The target is the DUF2922 domain-containing protein from Peptostreptococcus.

Target sequence: MEVRKTIAMRFKKDDGKTFNLSVRNPGPGVNEEAIKKVMDMVIEKNVFRIKGHGLIKALDAKIVETNTETYDLVL

Starting nanobody, numbered sequentially along the chain: QVQLQESGGGLVQAGGSLTLSCAVSGLPFDPQAMGWFRQAPGKEREFVAAINRDDGSTYYTDSVKGRFTISRDNAKNTVFLQMNSLKPEDTAVYYCAATLFDIEDPSDFKGQVLYWGQGTQVTVSS

Structure prediction before any mutation:
């Protein structure tokens, strides 16, 4: 069984549109406080440019966990 | 506090080799992508190479393919650039780059870099 975690973060760009950032397999230290710190840092540093647009506001975040079970079938 | 510590630059003759390294510390999560950019005087900072943490996939700009090899030590959050067969046109300040986020397209990497190193000079003489 394979388990994957992804942090999906949504931001608002200065053009009014939504932009998604993700962190795959963030490790064991991930929690709400760490996610909030990262989102605040992304806004505070204001270094992201997506086709010329910066990120101006954090909208939300979620952890997506995917479990994969593989069967080796003889067909 | 986040720190990127580059080392390994210097003066080398054409055809020679150098290994650059960069250690990253102080991030809330381990960096997902790390890489190298370079900037020659009067030019824009250009992408050189990047490596992803999880699958180890690598990307290179065309002018360095076959000559440069990027690698990383995930336990130490350290990225390396082995530069072989150096040419005078490789002369530049080389900057370490890191981001916490997934990079699916290397053309987007520059715009998603959260932290840059201070740069290390590589000079290739003929």
């Amino acid at each position: 069984m394979e388990v994957r975690k992804t942090i999906a973060m949504r931001f608002k760009k200065d053009d009014g549109k939504t932009f998604n950032l993700s962190v795959r397999n963030p490790g064991p230290g991930v929690n709400e406080e760490a996610i909030k710190k990262v989102m605040d840092m992304v806004i505070e540093k204001n270094v992201f440019r997506i086709k010329g647009h910066g990120l101006i506001k954090a909208l939300d975040a979620k952890i997506v966990e995917t479990n994969t079970e593989t069967y080796d079938l003889v067909l | 506090q986040v720190q990127l510590q580059e080392s390994g630059g210097g003066l080398v003759q054409a055809g020679g080799s150098l290994t650059l390294s960069c250690a990253v510390s102080g991030l809330p999560f381990d960096p997902q992508a790390m890489g190298w950019f370079r900037q020659a005087p009067g030019k824009e900072r250009e992408f050189v190479a990047a490596i992803n943490r999880d699958d180890g996939s690598t990307y290179y700009t065309d002018s360095v393919k076959g000559r440069f090899t990027i690698s990383r030590d995930n336990a130490k959050n350290t990225v390396f650039l082995q530069m072989n067969s150096l040419k005078p046109e490789d002369t530049a300040v080389y900057y370490c780059a890191a981001t916490l986020f997934d990079i699916e397209d290397p053309s987007d990497f520059k715009g998603q870099v959260l932290y840059w190193g201070q740069g290390t000079q590589v000079t290739v003489s003929s």

Every structure and binding outcome described here was predicted by computation, and none was measured.

The first round made the swaps Asp30Tyr/Arg53Leu/Gly111Arg in the nanobody, and predicted affinity increased. In CDR1, Asp30 had lacked a steady partner, whereas the tyrosine lay against the target's Pro26 and Gly27. Arg111 in CDR3 reached target Asn46 and Val47, while Leu53 in CDR2 gave up hydrogen bonds to the backbone of target Arg24 and Asn25. The added packing presumably outweighed that loss. This design became the template, the best so far and the basis for further swaps.

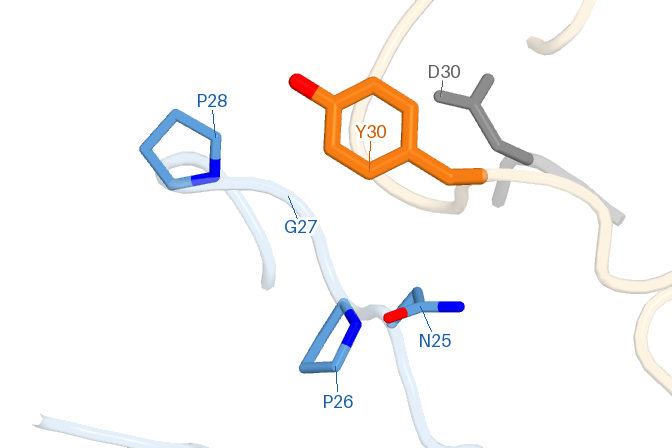
Asp30Tyr beside target Asn25 to Pro28, with the old side chain in gray, the new one in orange and target residues in blue. Throughout, dashed lines are the polar contacts of just the one model drawn; the text goes by what most predictions agree on, which may be fewer bonds.

Pro28Leu/Phe29Asn/Leu114Val ranked far lower than the template, and the model could not place it reliably. The binder's Phe29 had occupied a hydrophobic site formed by target Ile7, Val23, Val30, Ala34, Ile35 and Val38. A small polar asparagine would suit that site poorly, although the other swaps may have contributed.

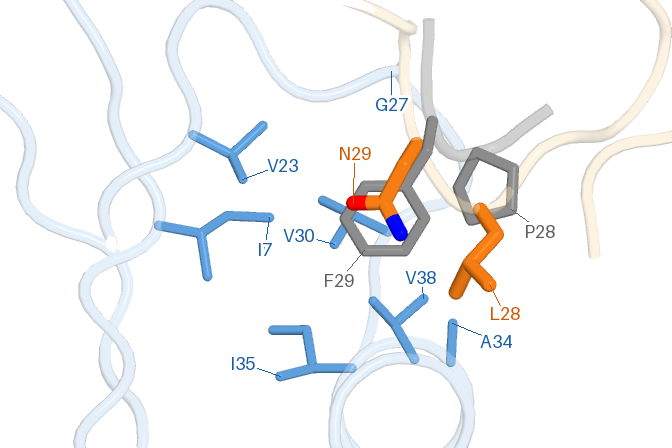
Phe29Asn and Pro28Leu near target Ile7, Val23, Val30, Ile35 and Val38.

With Tyr30Thr/Phe101Tyr/Leu114Val, predicted affinity was much lower, again without a dependable pose. The swaps removed the ring at the target's Pro26 loop, shortened the leucine on target Met41, and added a hydroxyl to the CDR3 ring that had lain among target Leu21, Val23, Val42, Val47 and Phe48. Their effects could not be separated.

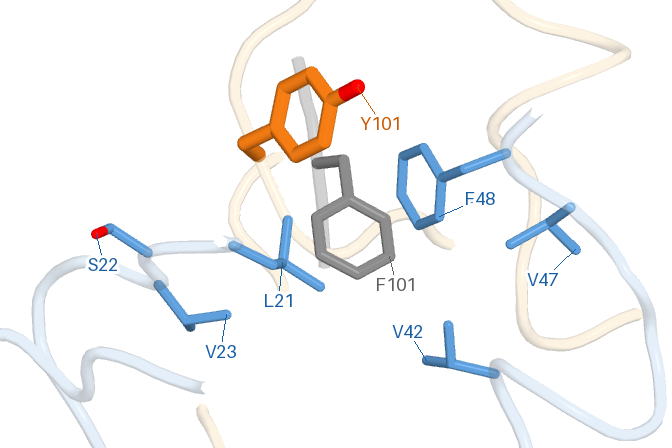
Phe101Tyr with target Leu21, Val23, Val42, Val47 and Phe48.

Asp54Trp/Leu100Ser/Asp102Tyr came out level with the template in the prediction and was not kept. Both aspartates lost their salt bridges to target Arg24, and the serine only grazed target Val38, where the leucine had rested. New packing of Trp54 on Arg24, and of the binder's Gln32 on target Val23, may have compensated.

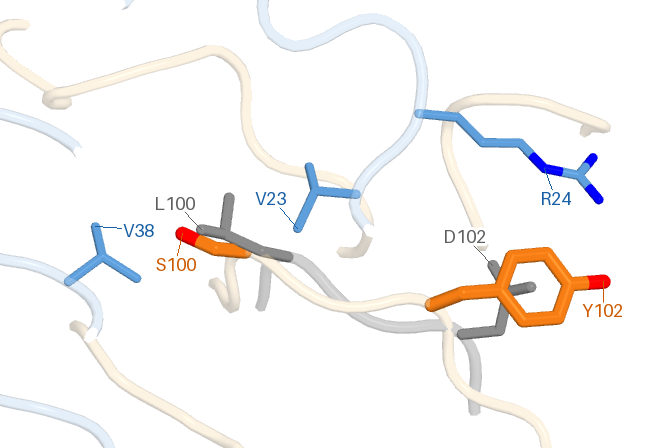
Leu100Ser and Asp102Tyr near target Val23, Arg24 and Val38.

Pro28Asn/Phe29Ile/Leu100Arg was far less likely to bind, by the model, which found no convincing arrangement. Isoleucine kept binder position 29 hydrophobic but lacked the ring's breadth, and arginine brought a charge to the position that had met target Val38. Either could have been costly, as could losing the rigid proline in CDR1.

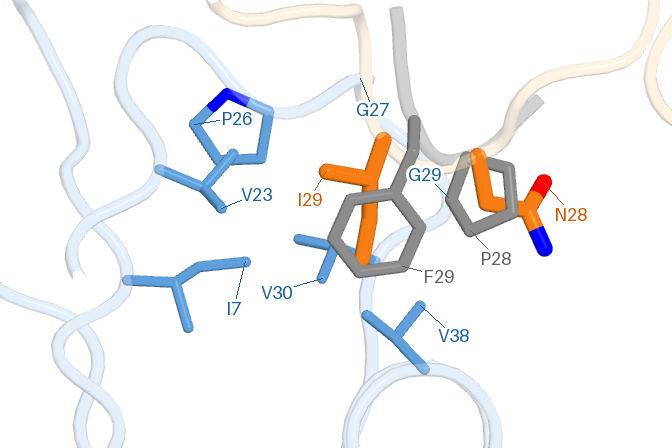
Phe29Ile and Pro28Asn near target Ile7, Val23, Val30 and Val38.

After Phe101Tyr/Asp102Trp/Arg111Tyr, predicted affinity was essentially unchanged, and the template stayed. The pose shifted: Tyr101 kept target Leu21 and Phe48 but traded Val23, Val42 and Val47 for Phe19 and Ile50. Trp102 lay against target Arg24 in place of the salt bridge, and Tyr111 made a backbone hydrogen bond with target Arg49. Tyrosine at binder position 101 could therefore be accommodated, at least with these companions.

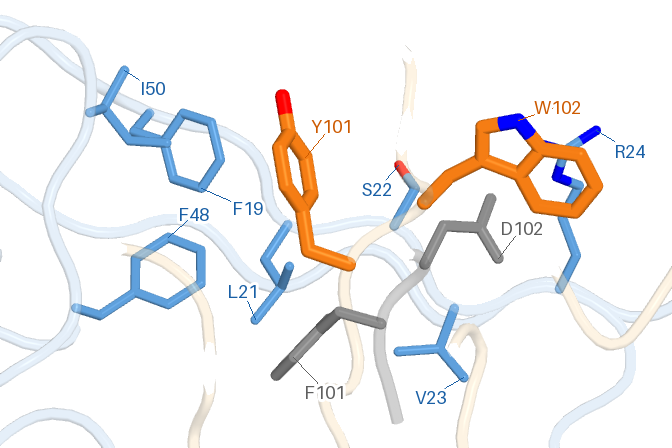
Phe101Tyr and Asp102Trp with target Phe19, Leu21, Arg24, Phe48 and Ile50.

Gln32Lys/Pro106Glu/Val113Ala came out ahead in the prediction and became the template. Gln32 in CDR1 had simply leaned on target Arg24, whereas the lysine hydrogen-bonded to that residue's backbone, a natural use for an amine on a long tether. The binder's Leu114 also gained contact with target Lys45. The two CDR3 swaps had no steady partners, which made the lysine the likeliest contributor, though it was not tested alone.

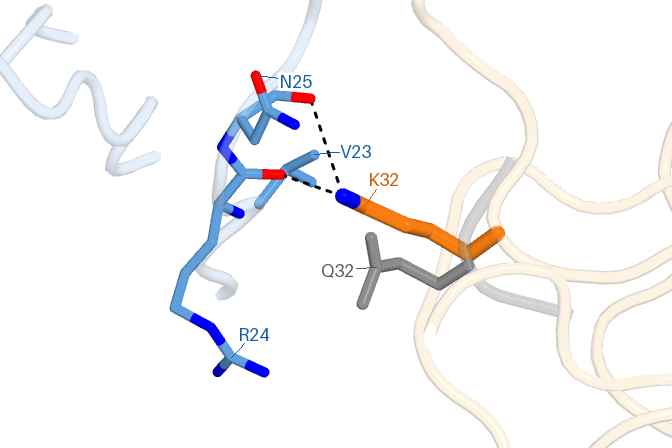
Gln32Lys beside target Val23, Arg24 and Asn25.

Predicted affinity was higher with Asp105Ser/Asp108Ile, and both swaps were carried forward. Neither CDR3 position engaged the target before or after, and the binder's Asp102 lost its salt bridge to target Arg24. The contacts did not explain the gain, though a change in the loop's shape or charge might.

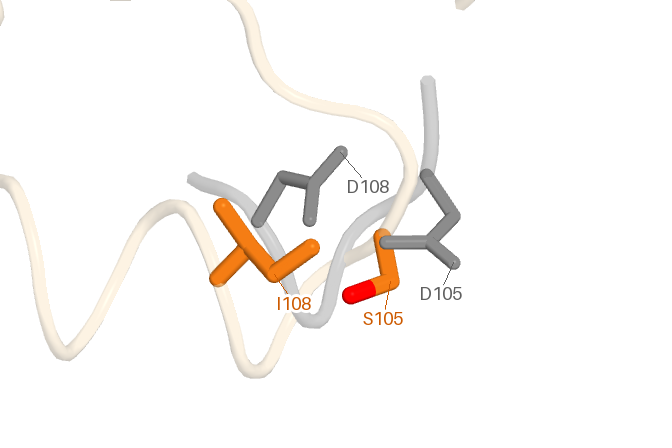
Asp105Ser and Asp108Ile, with no target residue close enough to be drawn.

Phe29Leu/Tyr30Glu/Leu100Ser/Leu114Phe fell far behind in the prediction. Leu29 retained target Ile7, Val30 and Val38 but lost Val23, Pro26 and Ile35. Glu30 only skimmed the loop where the tyrosine had packed and made a backbone hydrogen bond to target Pro26, and Ser100 let go of Val38. Phe114 reached target Val42 and Phe48, apparently too little to make up the difference. Since Leu100Ser had been tolerated in another combination, the CDR1 swaps were the stronger suspects.

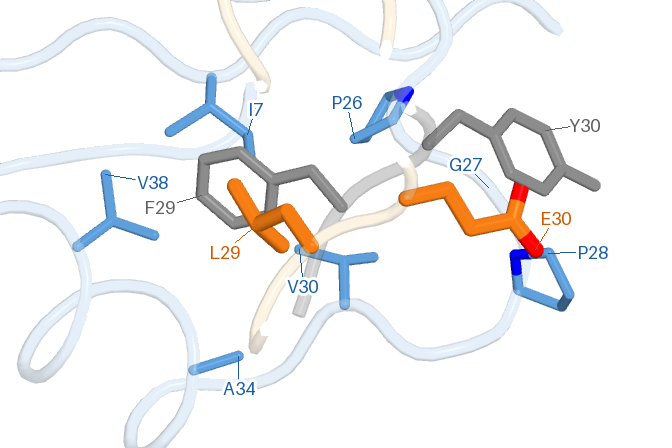
Phe29Leu and Tyr30Glu near target Ile7, Pro26, Gly27, Pro28, Val30 and Val38.

Ser57Arg/Ser107Ala/Lys110Glu ranked about the same as the template and was set aside. None of these CDR2 and CDR3 positions had a steady partner in either design, which probably explains why even a charge reversal mattered so little.

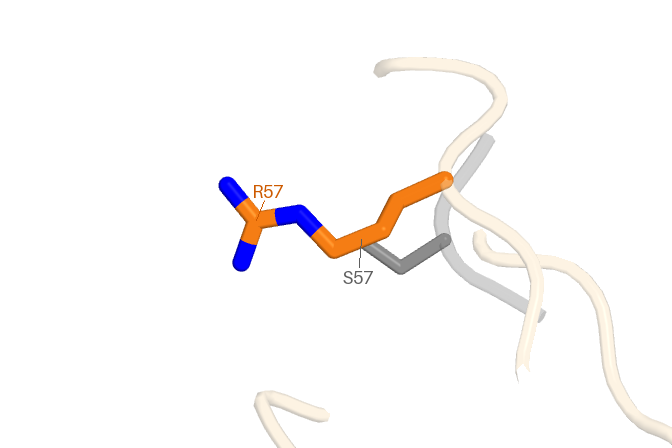
Ser57Arg, with no target residue near enough to be shown.

For Pro28Val/Tyr30Phe/Lys32Gln, predicted affinity decreased. The binder's Pro28 had rested on the target helix at Ala34 and Val38, while the valine met the target loop from Gly27 to Val30. Phe30 still covered target Pro26 to Pro28, but without the Asn25 contact or the backbone hydrogen bond. Gln32 bonded to target Arg24 alone, where lysine had bridged the backbone of Arg24 and Asn25. Together, these modest changes seem to have loosened CDR1.

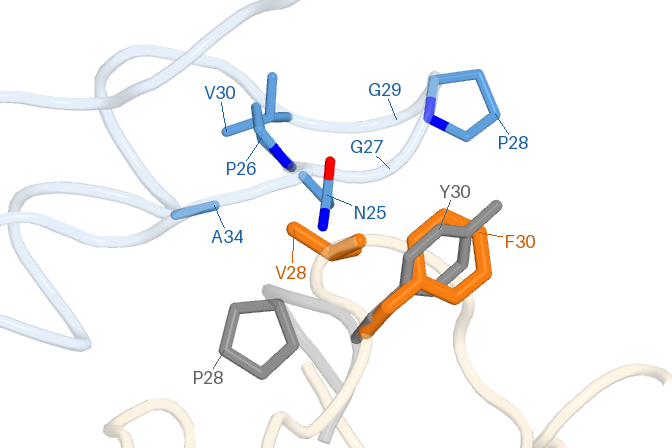
Tyr30Phe and Pro28Val along target Asn25 to Val30, with target Ala34.

The next round tried Phe29Leu/Lys32Arg/Phe101Leu, which ranked much lower and yielded no trustworthy pose. Both phenylalanines had been surrounded by hydrophobic target side chains. Leucine preserved their nonpolar character, so lost size and flatness were a plausible cause, although the arginine may also have disturbed the hydrogen bonds to the target backbone.

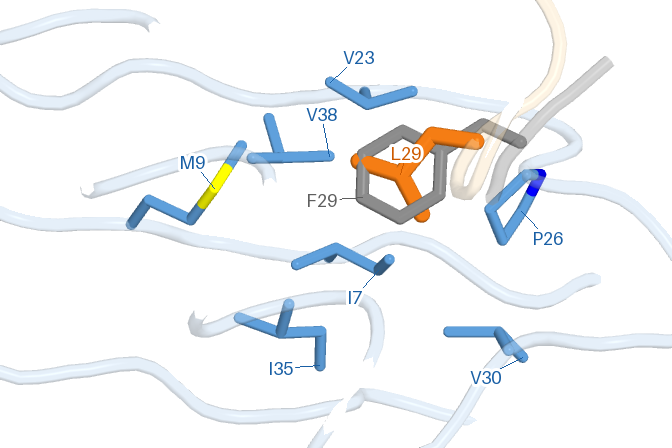
Phe29Leu among target Ile7, Met9, Val23, Pro26, Val30, Ile35 and Val38.

Phe29Trp/Glu104Asp/Ser107Ala/Ala113Val ranked higher and became the template, restoring the original valine at binder position 113. The tryptophan kept all of the phenylalanine's partners and extended to Met9 on a target strand, suggesting that the site had room for a larger ring. The CDR3 swaps had no lasting contacts, so the indole was the most plausible source of the gain, which came despite binder Leu114 losing target Lys45.

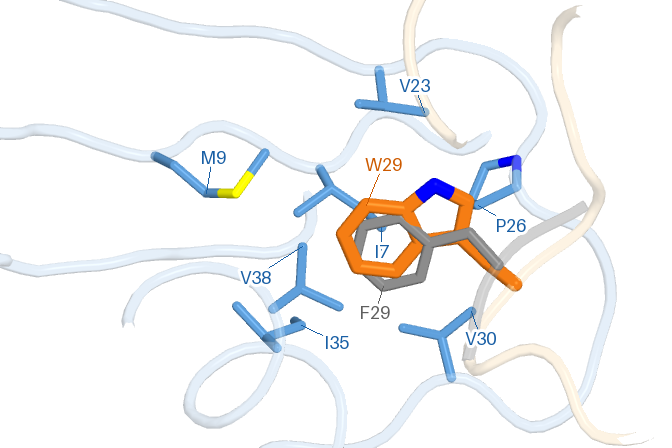
Phe29Trp among target Ile7, Met9, Val23, Pro26, Val30, Ile35 and Val38.

Predicted affinity dropped sharply with Pro28Ser/Phe101Asp/Arg111Ser, and no reliable complex emerged. The binder's Phe101 had sat among target Leu21, Val23, Val42 and Phe48, where a carboxylate would shed water with nothing to pair with. That was probably the heaviest cost, although the serines also replaced a proline resting on target Val38 and an arginine brushing Val47 and Arg49.

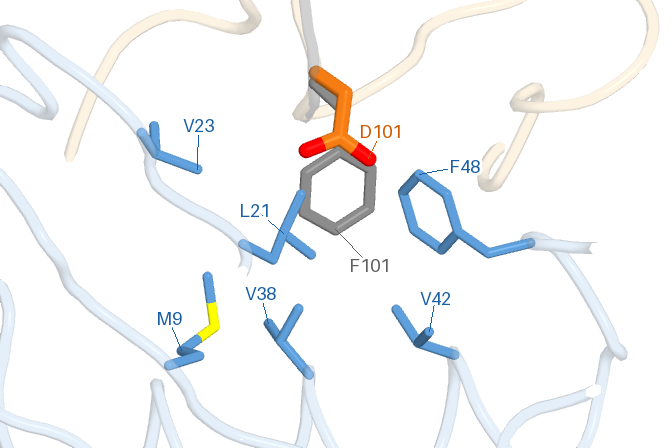
Phe101Asp, laid onto the template's pose, among target Leu21, Val23, Val42 and Phe48.

By the model, Tyr30Phe/Phe101Ala/Leu114His/Tyr115Phe was much less likely to bind, and its position was uncertain. Alanine would leave the site around target Leu21 and Phe48 largely empty. The binder's Leu114 and Tyr115 had both lain on target Met41, and the more polar histidine may have weakened that patch as well.

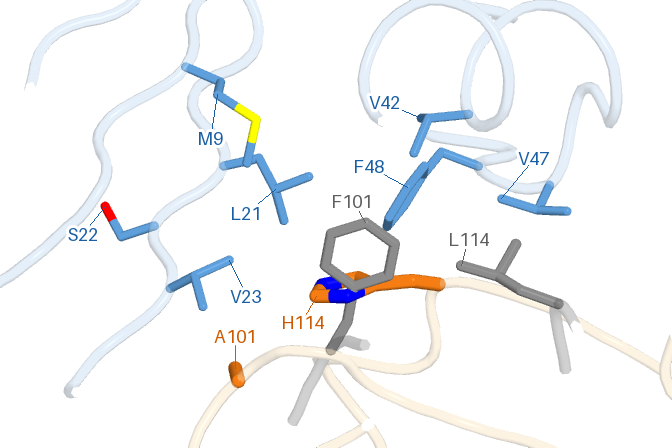
Phe101Ala and Leu114His near target Leu21, Val23, Val42, Val47 and Phe48.

Tyr30Arg/Lys32Ser/Phe101Ile came out well behind in the prediction. Of the phenylalanine's partners, Ile101 kept only target Leu21. The short Ser32 lost the lysine's hydrogen bonds to the target backbone, and Arg30 bonded to the backbone of Asn25 and Pro26 without the ring's packing. The binder's Trp29 also lost target Met9. New hydrogen bonds from binder Asp54 and Asp102 apparently could not replace all this.

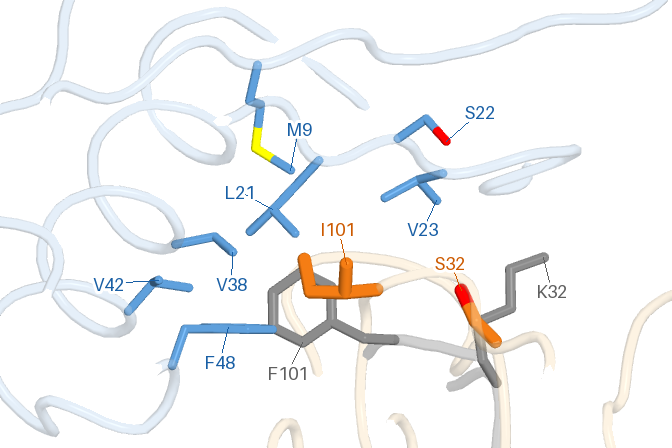
Phe101Ile and Lys32Ser near target Met9, Leu21, Val23, Val42 and Phe48.

With Tyr30Leu/Arg111Asp, predicted affinity was far lower. Leu30 merely brushed target Pro26, losing the backbone hydrogen bond and the coverage of Gly27 and Pro28, and the binder's Trp29 again slipped off Met9. Asp111 replaced a residue that had only light contacts. This pointed toward the tyrosine, whose flat face would suit a loop of prolines and glycine, though the charge reversal could not be excluded.

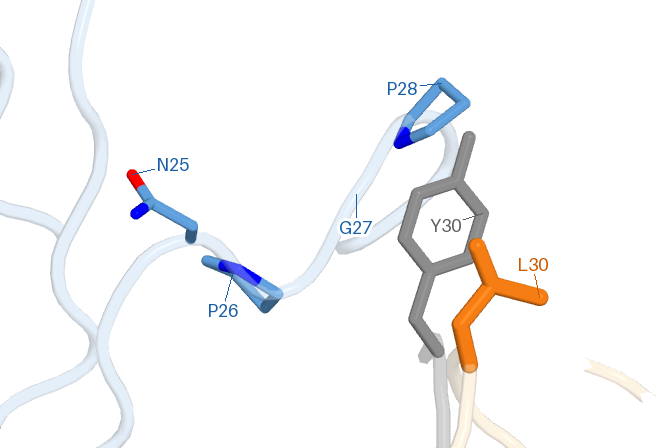
Tyr30Leu beside target Asn25, Pro26, Gly27 and Pro28.

Tyr30Arg/Arg111His/Tyr115Arg ranked far below the template. Arg30 reproduced much of the tyrosine's contact, missing target Pro28 but adding a hydrogen bond to the Asn25 backbone, and His111 stayed marginal. Arg115 gave up the packing on target Met41 and brought its positive charge close to Lys45, a repulsion that may account for part of the loss.

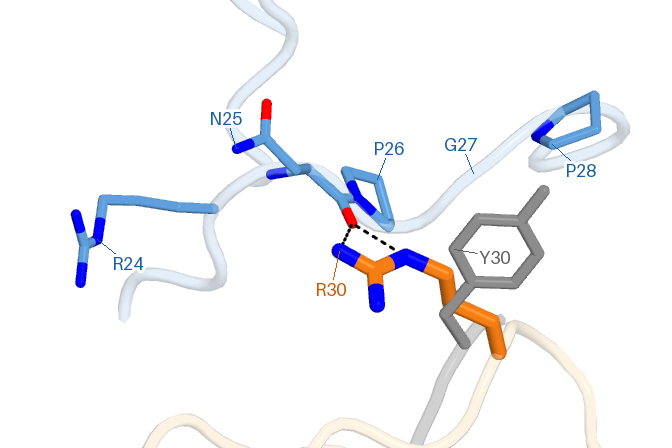
Tyr30Arg beside target Arg24 to Pro28.

Phe101Ser/Gln112Lys/Tyr115Ser was far behind in the prediction, with no credible pose. The serines removed the aromatic side chains from the target's Leu21 and Phe48 site and from Met41, while lysine added a charge where the binder's Gln112 had lain against target Val47 and Phe48. Much of the nonpolar contact of CDR3 was presumably lost.

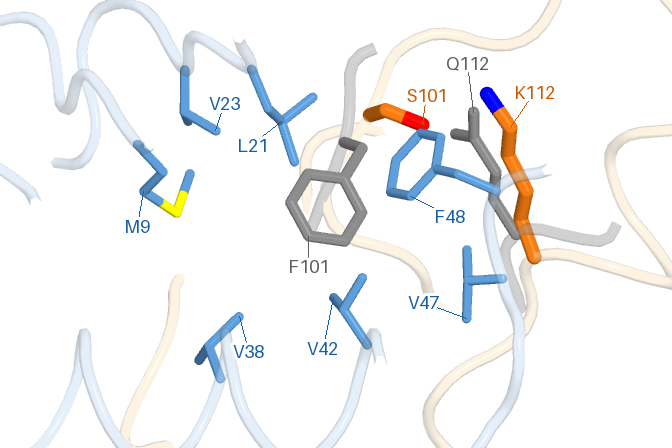
Phe101Ser and Gln112Lys, laid onto the template's pose, near target Leu21, Val23, Val47 and Phe48.

The best design overall was the template from the Phe29Trp round. It ranked far higher than the starting nanobody, had a confidently predicted interface, and carried Phe29Trp/Asp30Tyr/Gln32Lys/Arg53Leu/Glu104Asp/Asp105Ser/Pro106Glu/Ser107Ala/Asp108Ile/Gly111Arg.

Its sequence: QVQLQESGGGLVQAGGSLTLSCAVSGLPWYPKAMGWFRQAPGKEREFVAAINLDDGSTYYTDSVKGRFTISRDNAKNTVFLQMNSLKPEDTAVYYCAATLFDIDSEAIFKRQVLYWGQGTQVTVSS

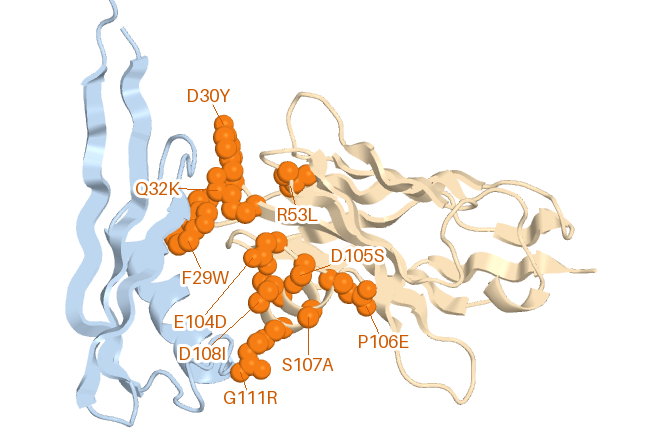
The whole final complex, with the target in pale blue, the binder in pale orange and side chains that differ from the start as orange spheres.

Because swaps always came in groups, the preferences at single positions are inferences. The predictions favor large aromatic side chains at two hydrophobic sites between the target's strands and helix. At binder position 29, tryptophan was in the best design, reaching target Ile7, Met9, Val23, Val30, Ile35 and Val38. At position 101, they favor phenylalanine against target Leu21, Val23, Val42 and Phe48, with tyrosine tolerated only in one shifted pose.

Around these anchors, the predictions favor tyrosine at binder position 30 on the target's Pro26 to Pro28 loop, and lysine at 32 bonding to the backbone of target Arg24 and Asn25. They also favor keeping the binder's Pro28 on target Val38, its Gln112 by Val47 and Phe48, and its Leu114 and Tyr115 on Met41. Binder Leu100 and the salt bridges to target Arg24 appeared more dispensable. What they disfavor is an aliphatic, small polar or charged side chain at either anchor, replacing the binder's Tyr30, and probably a positive charge close to target Lys45.